The target is a UBP-type domain-containing protein from Streptomyces: MTSPHGIDPAVPPSGTGCVECDAGGGWWFHLRRCAQCGHIGCCDDSPGKHATAHARDSGHPVIRSFEPGEAWFYDYETSEGYASGPPLAPPESHPVDQPTPGPAGRVPADWADRLG

The starting binder is a nanobody: QVQLVESGGGLVQAGGSLRLSCAVSGRIRSRKPVGWFRQAPGKEREFVATIRWRRGFKLYADSVKGRFTISRDTAKNMVFLQMNSLKIEDTALYYCAVSTNLLSDNFALPSAYDYWGQGTQVTVSS

Structure prediction before any mutation:
Amino acid sequence: MTSPHGIDPAVPPSGTGCVECDAGGGWWFHLRRCAQCGHIGCCDDSPGKHATAHARDSGHPVIRSFEPGEAWFYDYETSEGYASGPPLAPPESHPVDQPTPGPAGRVPADWADRLG
Amino acid sequence: QVQLVESGGGLVQAGGSLRLSCAVSGRIRSRKPVGWFRQAPGKEREFVATIRWRRGFKLYADSVKGRFTISRDTAKNMVFLQMNSLKIEDTALYYCAVSTNLLSDNFALPSAYDYWGQGTQVTVSS
């Protein structure tokens, strides 16, 4: 399989929520997809920052937004993002009816004060 | 209130360089983007580049990747766009914009941005 730098288009996402948050009972603001292995992790505004931790721990340099209607990619090696990239194996986002922040039942009432 | 003033536009030959500046007055939230957009005559406003204020996350339109660099100086409340290897198709009115909305990650969409400057003209000649 021929892949661009840090991207394996055939690999599907791990699920619809942040892997580490689901395992640990945490919550996320926005979701990112590792473009290489399909890991779904929470964004840097989220308490856990698991997408960045995954990129650091795995060495996989590229993520795509996993938010509906977003197509941008970000490369941790260059610290630069791009508005589009190659299509990745579906689904391209979490479901449109999935709450943001999420998941339902784990998001504190004051979540907006906890971003960052 | 946030106000934005662009400067640094002008006439430049193809292959040349230009540096745009955006002076931002008012408070910018740390996770929100400040970005550059452009509009050529007869075209819709298009995304150029954005940067998050504190963390420096940068996003570029594919058409400018490798040629343009966005940066900021948080002490001076300034955002910059270094434009190298300019092409005739880069000719446009360039706008600086900031989002203060907590809920959007659509940094490449003009609708994500609340405050806009009046623009600075960049004209690239052959």
């Amino acid at each position: 399989m021929t892949s661009p730098h840090g991207i394996d288009p055939a690999v599907p996402p791990s699920g619809t929520g942040c892997v580490e948050c689901d395992a640990g009972g945490g919550w996320w603001f926005h979701l990112r997809r590792c473009a290489q292995c399909g890991h779904i992790g929470c964004c840097d505004d989220s308490p856990g920052k698991h997408a960045t931790a995954h990129a650091r721990d795995s060495g996989h340099p590229v993520i795509r937004s996993f938010e509906p209607g977003e197509a941008w990619f970000y490369d941790y090696e260059t610290s630069e993002g791009y508005a589009s990239g190659p299509p990745l194996a579906p689904p391209e986002s979490h479901p449109v009816d999935q709450p943001t922040p999420g998941p339902a039942g784990r998001v504190p009432a004051d979540w907006a004060d906890r971003l960052g | 209130q946030v106000q934005l003033v662009e400067s640094g536009g002008g006439l430049v030959q193809a292959g040349g360089s230009l540096r745009l500046s955006c002076a931002v007055s008012g408070r910018i939230r740390s996770r929100k983007p400040v970005g550059w957009f452009r509009q050529a005559p007869g075209k819709e406003r298009e995304f150029v580049a954005t940067i998050r204020w504190r963390r420096g996350f940068k996003l570029y339109a594919d058409s400018v990747k490798g040629r343009f660099t966005i940066s900021r100086d948080t002490a001076k409340n300034m955002v910059f766009l270094q434009m190298n290897s300019l092409k005739i198709e880069d000719t446009a009115l360039y706008y600086c914009a900031v989002s203060t909305n907590l809920l959007s990650d659509n940094f490449a969409l003009p609708s994500a941005y609340d405050y806009w400057g009046q623009g600075t003209q960049v004209t690239v000649s052959s």

The site spans the target's strand residues R32, F73, Y74 and S79 to Y82, loop residues including F29, H30, D45, E70, W72 and A83, and W111 on a helix. Numbering runs sequentially along each chain, without an antibody scheme. Nothing here has been measured: all structures and effects on binding come from computation.

## Design 1: position 57

Is F57->V likely to harm binding? Yes, a large loss is predicted. In the binder's CDR2, F57 rests against the target's W72 and Y74, whereas the valine version cannot be placed reliably on the target. Short, branched valine probably lacks the reach to cover those rings. The starting design remains the running best.

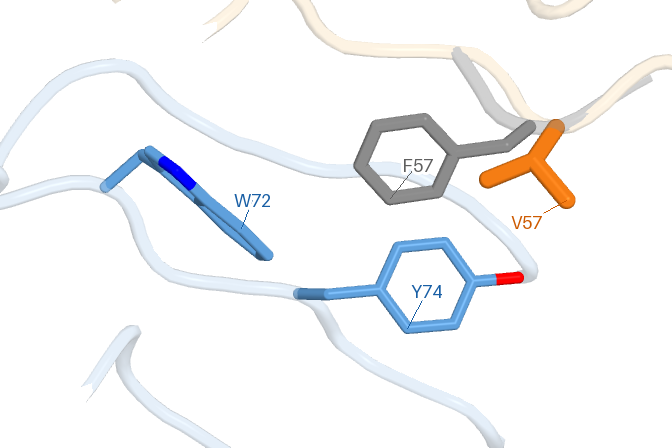
F57->V beside target W72 and Y74, with the old side chain gray, the new one orange and target residues blue. Each close-up shows one of several predicted models, with close polar atoms joined by dashes; the text counts only contacts that most of the models share.

## Design 2: position 59

Is predicted binding lost with L59->F? No, it is about the same. This CDR2 leucine touches target W72, G81 and Y82. Phenylalanine trades Y82 for Y74, while the binder's F107 gains contact with target W72 and its F57 loses it. The ring seems to redistribute packing without improving it, so leucine stays.

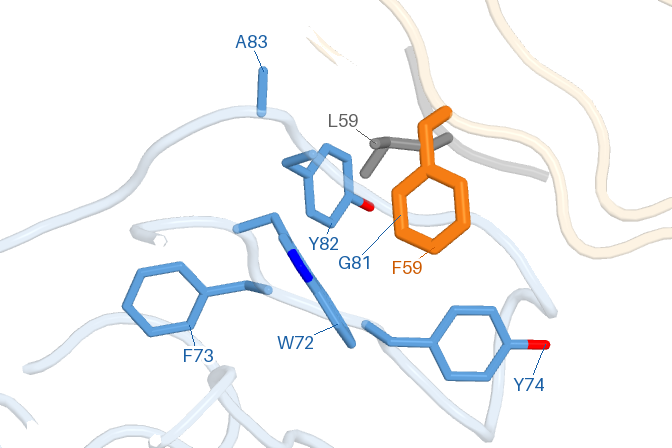
L59->F with target W72, F73, Y74, G81, Y82 and A83.

## Design 3: positions 52, 57, 58 and 105

Do R52->L, F57->H, K58->L and D105->T together increase, decrease or preserve predicted binding? They decrease it sharply, leaving no dependable model of the complex. In the running best, CDR2's R52 forms a salt bridge with target D45, F57 covers target W72 and Y74, and K58 bonds through its backbone to target G81. CDR3's D105 pairs with target R32. The edits remove charges and make the ring at 57 more polar, but no single one can be blamed. None is kept.

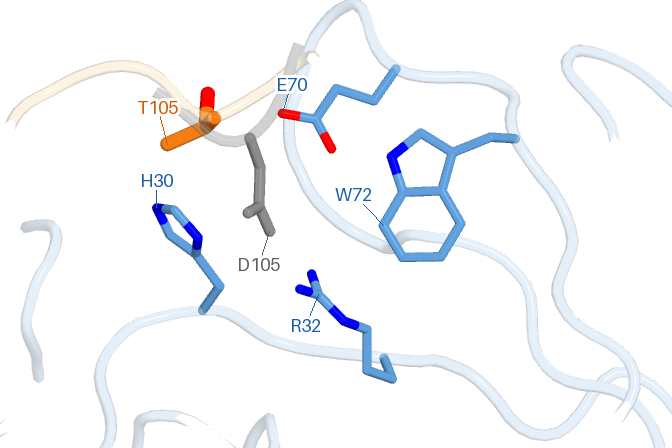
D105->T laid onto the earlier design's pose, with target H30, R32, E70 and W72.

## Design 4: position 55

Is R55->Y likely to hurt binding? Yes, the prediction is plainly worse. CDR2's R55 lies near the target's K49, another positive charge, so replacing it might seem helpful. Yet the tyrosine version has no trustworthy placement. A rigid ring may fit poorly here, though the contacts do not establish that. Arginine stays.

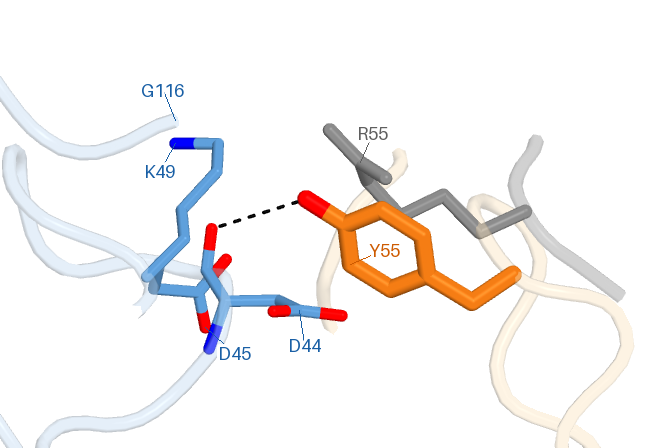
R55->Y with target D44, D45, K49 and G116.

## Design 5: positions 29, 31, 100 and 114

Does predicted binding fall with R29->L, R31->N, T100->S and D114->N? Yes, it declines, and the binding arrangement becomes uncertain. Of these binder residues, only CDR1's R31 has steady contacts beforehand, with target D45 and L115. Shorter, uncharged asparagine may fail to replace them, but the other CDR1 and CDR3 edits could also matter by altering loop shape. The set is dropped.

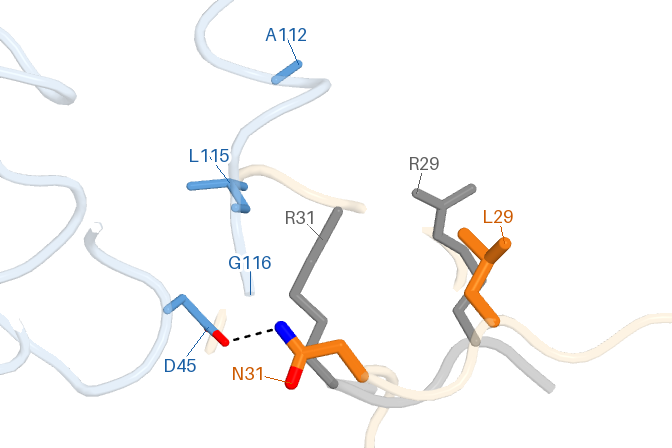
R31->N and R29->L with target D45, A112, L115 and G116.

## Design 6: position 32

How does K32->Y change predicted binding, if at all? It increases it. Neither lysine nor tyrosine at this CDR1 position touches the target consistently, so the contacts do not explain the gain. An effect on the binder's own loops is possible. This design becomes the running best.

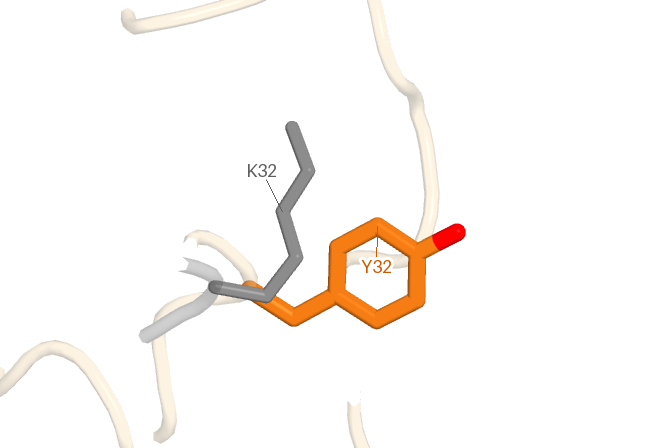
K32->Y, with no target residue close enough to be drawn.

## Design 7: position 107

Is F107->Y likely to be harmful? No, it is predicted to help. In the running best, CDR3's F107 leans on target W72, while the tyrosine has no steady target contact. The edit keeps the ring and adds a hydroxyl, but the contacts leave the benefit unexplained. Y107 is carried forward.

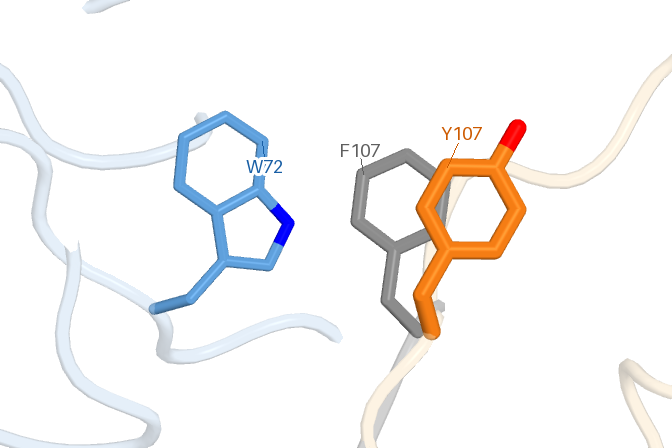
F107->Y beside target W72.

## Design 8: position 105

Is binding expected to weaken with D105->S? No, it is expected to strengthen. CDR3's aspartate forms a salt bridge with target R32 but also sits close to the negative target E70. Serine hydrogen-bonds to both, adds a backbone bond to E70, and retains contact with target H30 and the backbone bond to target W72. The binder's Y107 now meets W72 too.

A small, neutral hydroxyl can donate and accept hydrogen bonds, which probably suits a spot between opposite charges better than an acid does. This is the new running best.

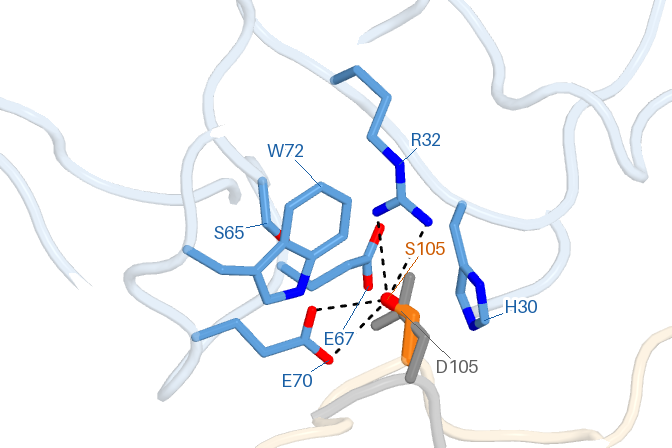
D105->S with target H30, R32, S65, E67, E70 and W72.

## Design 9: position 107

Does Y107->V raise, lower or preserve predicted binding? It lowers it greatly. CDR3's Y107 lies against target W72, and with valine the model finds no convincing fit. Since both phenylalanine and tyrosine serve here, a broad ring probably matters, either for meeting W72 or for supporting the loop. Tyrosine stays.

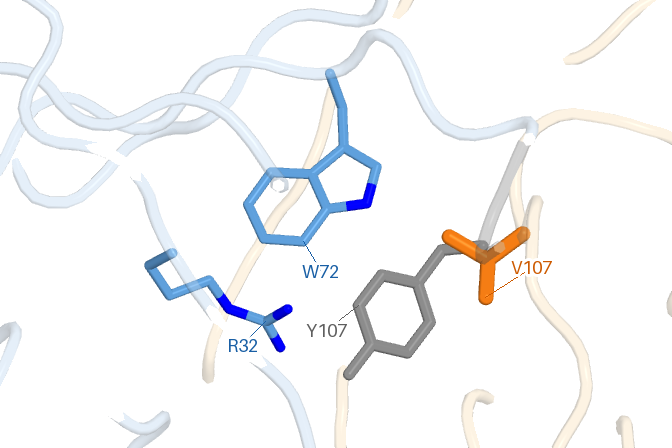
Y107->V with target R32 and W72.

## Design 10: positions 31, 57, 103 and 105

Are R31->N, F57->D, L103->I and S105->K likely to damage binding? Yes, severely, with no reliable complex predicted. The binder's R31 normally touches target D45 and L115, and its L103 touches target W111 and bonds through its backbone to target H30. Aspartate at 57 would put a charge against the target's aromatic W72 and Y74, while lysine at 105 could crowd serine's hydrogen-bonding site beside target R32. These possible costs cannot be separated, and all the edits are discarded.

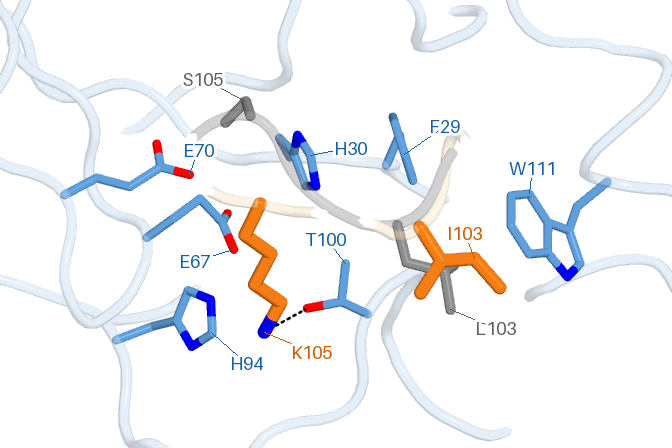
S105->K and L103->I with target F29, H30, E67, E70, H94, T100 and W111.

## Design 11: position 52

Is modelled binding lost with R52->K? No, it is essentially preserved. Lysine keeps this CDR2 position's salt bridge to target D45, and the binder's K58 gains a backbone hydrogen bond with target S79. Either positive side chain appears adequate. With no clear gain, the running best keeps arginine.

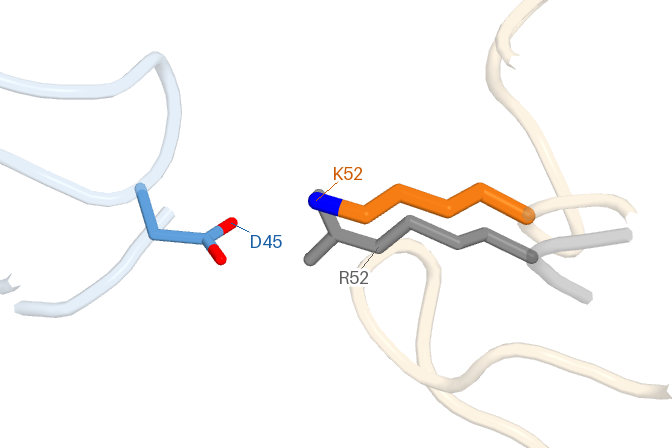
R52->K beside target D45.

## Design 12: positions 55, 99, 103 and 108

What do R55->G, S99->K, L103->M and A108->V do to predicted binding? They increase it. In CDR3, methionine at 103 keeps leucine's contact with target W111 and backbone bond to target H30, and also reaches target F29. Valine at 108 touches target A83, where alanine has no steady contact. Position 99 has no lasting target contact either way.

In CDR2, glycine gives up the salt bridge that R55 makes with target D45 in the running best. Added hydrophobic packing may outweigh that loss, but no edit is tested alone. All four enter the new running best.

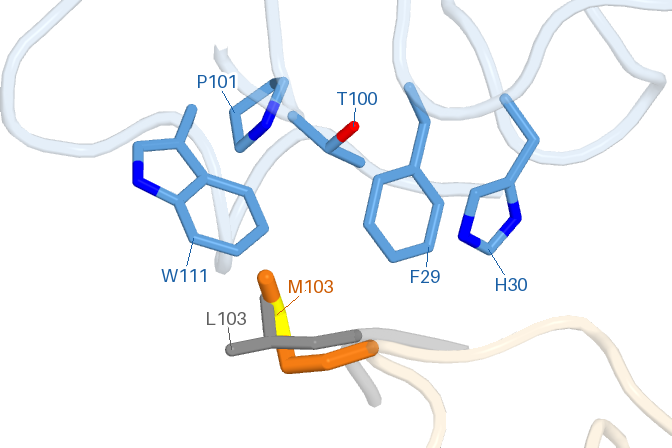
L103->M with target F29, H30, T100, P101 and W111.

## Design 13: positions 56, 59, 103 and 105

Are G56->V, L59->F, M103->V and S105->M likely to impair binding? Yes, the predicted loss is large, and the binder's placement is unresolved. Valine adds bulk at 56, where glycine grazes target S79, and shortens the side chain at 103 that reaches target F29 and W111. Methionine at 105 lacks the hydroxyl suited to target R32 and E70. L59->F is neutral alone in an earlier background, which points toward the other edits or their combination. None is retained.

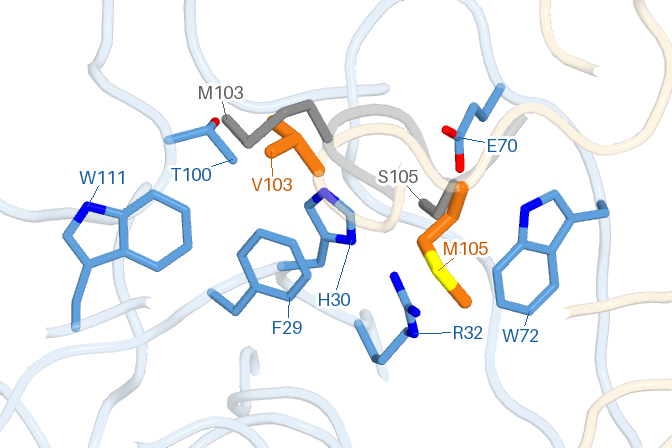
S105->M and M103->V with target F29, H30, R32, E70, W72, T100 and W111.

## Design 14: position 56

Does G56->S cost any predicted binding? No, it holds about level. This CDR2 glycine only brushes target S79, and serine makes similarly faint contact with target Y74 and S79. There seems to be room for a small side chain but little for it to grip. Glycine stays.

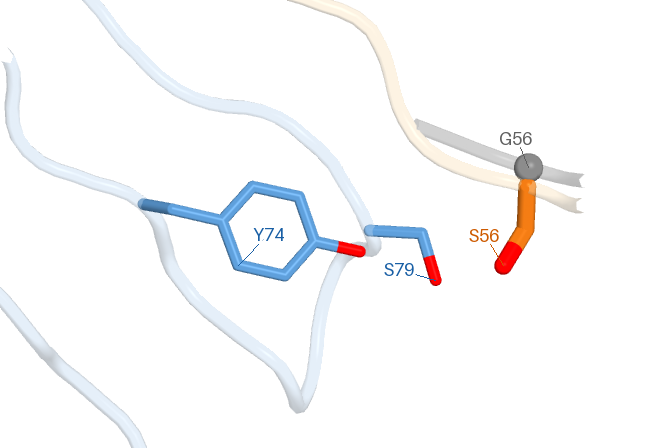
G56->S with target Y74 and S79.

## Design 15: position 57

Is predicted binding higher, lower or unchanged with F57->M? It is roughly unchanged. Methionine lies against target W72 and Y74 as phenylalanine does, and the binder's K58 picks up contact with target E80. Given valine's poor showing, this CDR2 position appears to need hydrophobic reach more than a ring. The running best keeps F57.

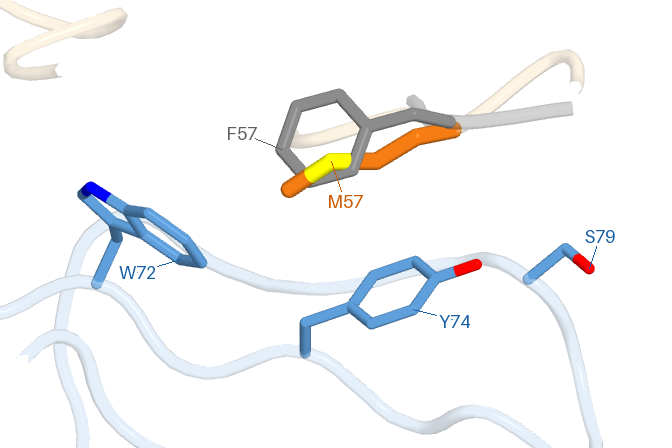
F57->M with target W72, Y74 and S79.

## Design 16: position 106

Is N106->Y likely to be detrimental? Yes, predicted binding is plainly worse. CDR3's asparagine hydrogen-bonds to the backbone of target G69. Tyrosine bonds to the backbone of target P68 instead and rests on G69, keeping the contacts with target E70. However, the binder's S105 no longer nestles against target H30, suggesting that the larger residue shifts the loop. Asparagine stays.

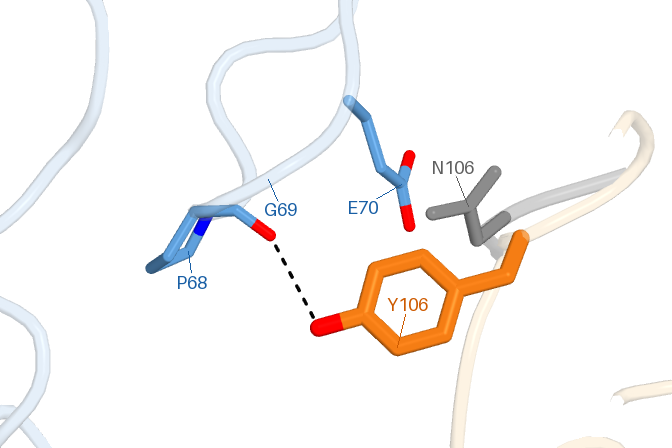
N106->Y with target P68, G69 and E70.

## Design 17: position 102

Is binding predicted to suffer with L102->F? No, it stays about the same. CDR3's leucine only skims target F29 and H30, while phenylalanine sits against target F29, W111 and L115. The contacts do not explain why this fuller packing brings no gain. The edit is not adopted.

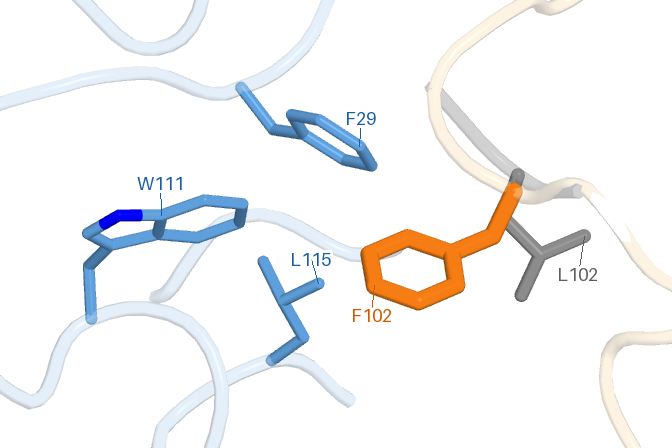
L102->F with target F29, W111 and L115.

## The overall best

Design 12 is the best, carrying K32->Y, R55->G, S99->K, L103->M, D105->S, F107->Y and A108->V. It has a confidently modelled interface and is predicted to bind far better than the start.

Its sequence is: QVQLVESGGGLVQAGGSLRLSCAVSGRIRSRYPVGWFRQAPGKEREFVATIRWRGGFKLYADSVKGRFTISRDTAKNMVFLQMNSLKIEDTALYYCAVKTNLMSSNYVLPSAYDYWGQGTQVTVSS

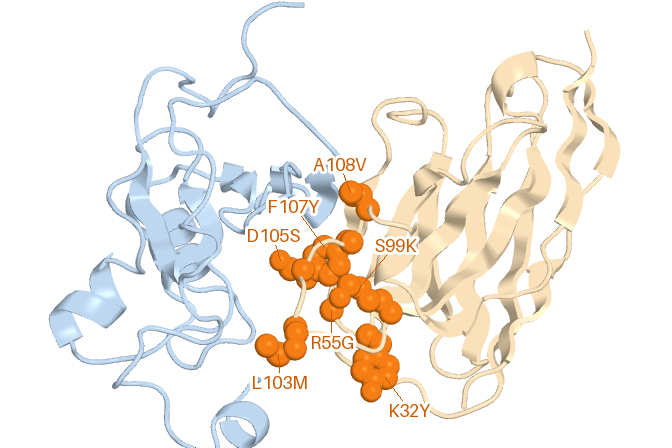
The final complex, with the target pale blue, the binder pale orange and side chains that differ from the start as orange spheres.

## What this target wants

The predictions favor hydrophobic cover around the target's W72 and Y74: phenylalanine or methionine at binder position 57, leucine or phenylalanine at 59, and a ring at 107, preferably tyrosine. They also favor serine at 105 between target R32 and E70, and asparagine at 106 beside target G69. Arginine or lysine at 52 pairs with target D45.

Methionine at 103, against target F29 and W111, and valine at 108, against target A83, are favored only as part of a set with G55 and K99. Tyrosine at 32 helps the prediction without steady target contact. The binder's K58 and framework Y60 hold the target's G81 to A83 stretch through backbone hydrogen bonds, supported by framework F47, D62 and K65, though these framework positions are untested.

The predictions argue against valine at 57 or 107 and tyrosine at 55 or 106. Charge at 57 and long side chains at 105 are also suspect, but appear only among combined edits.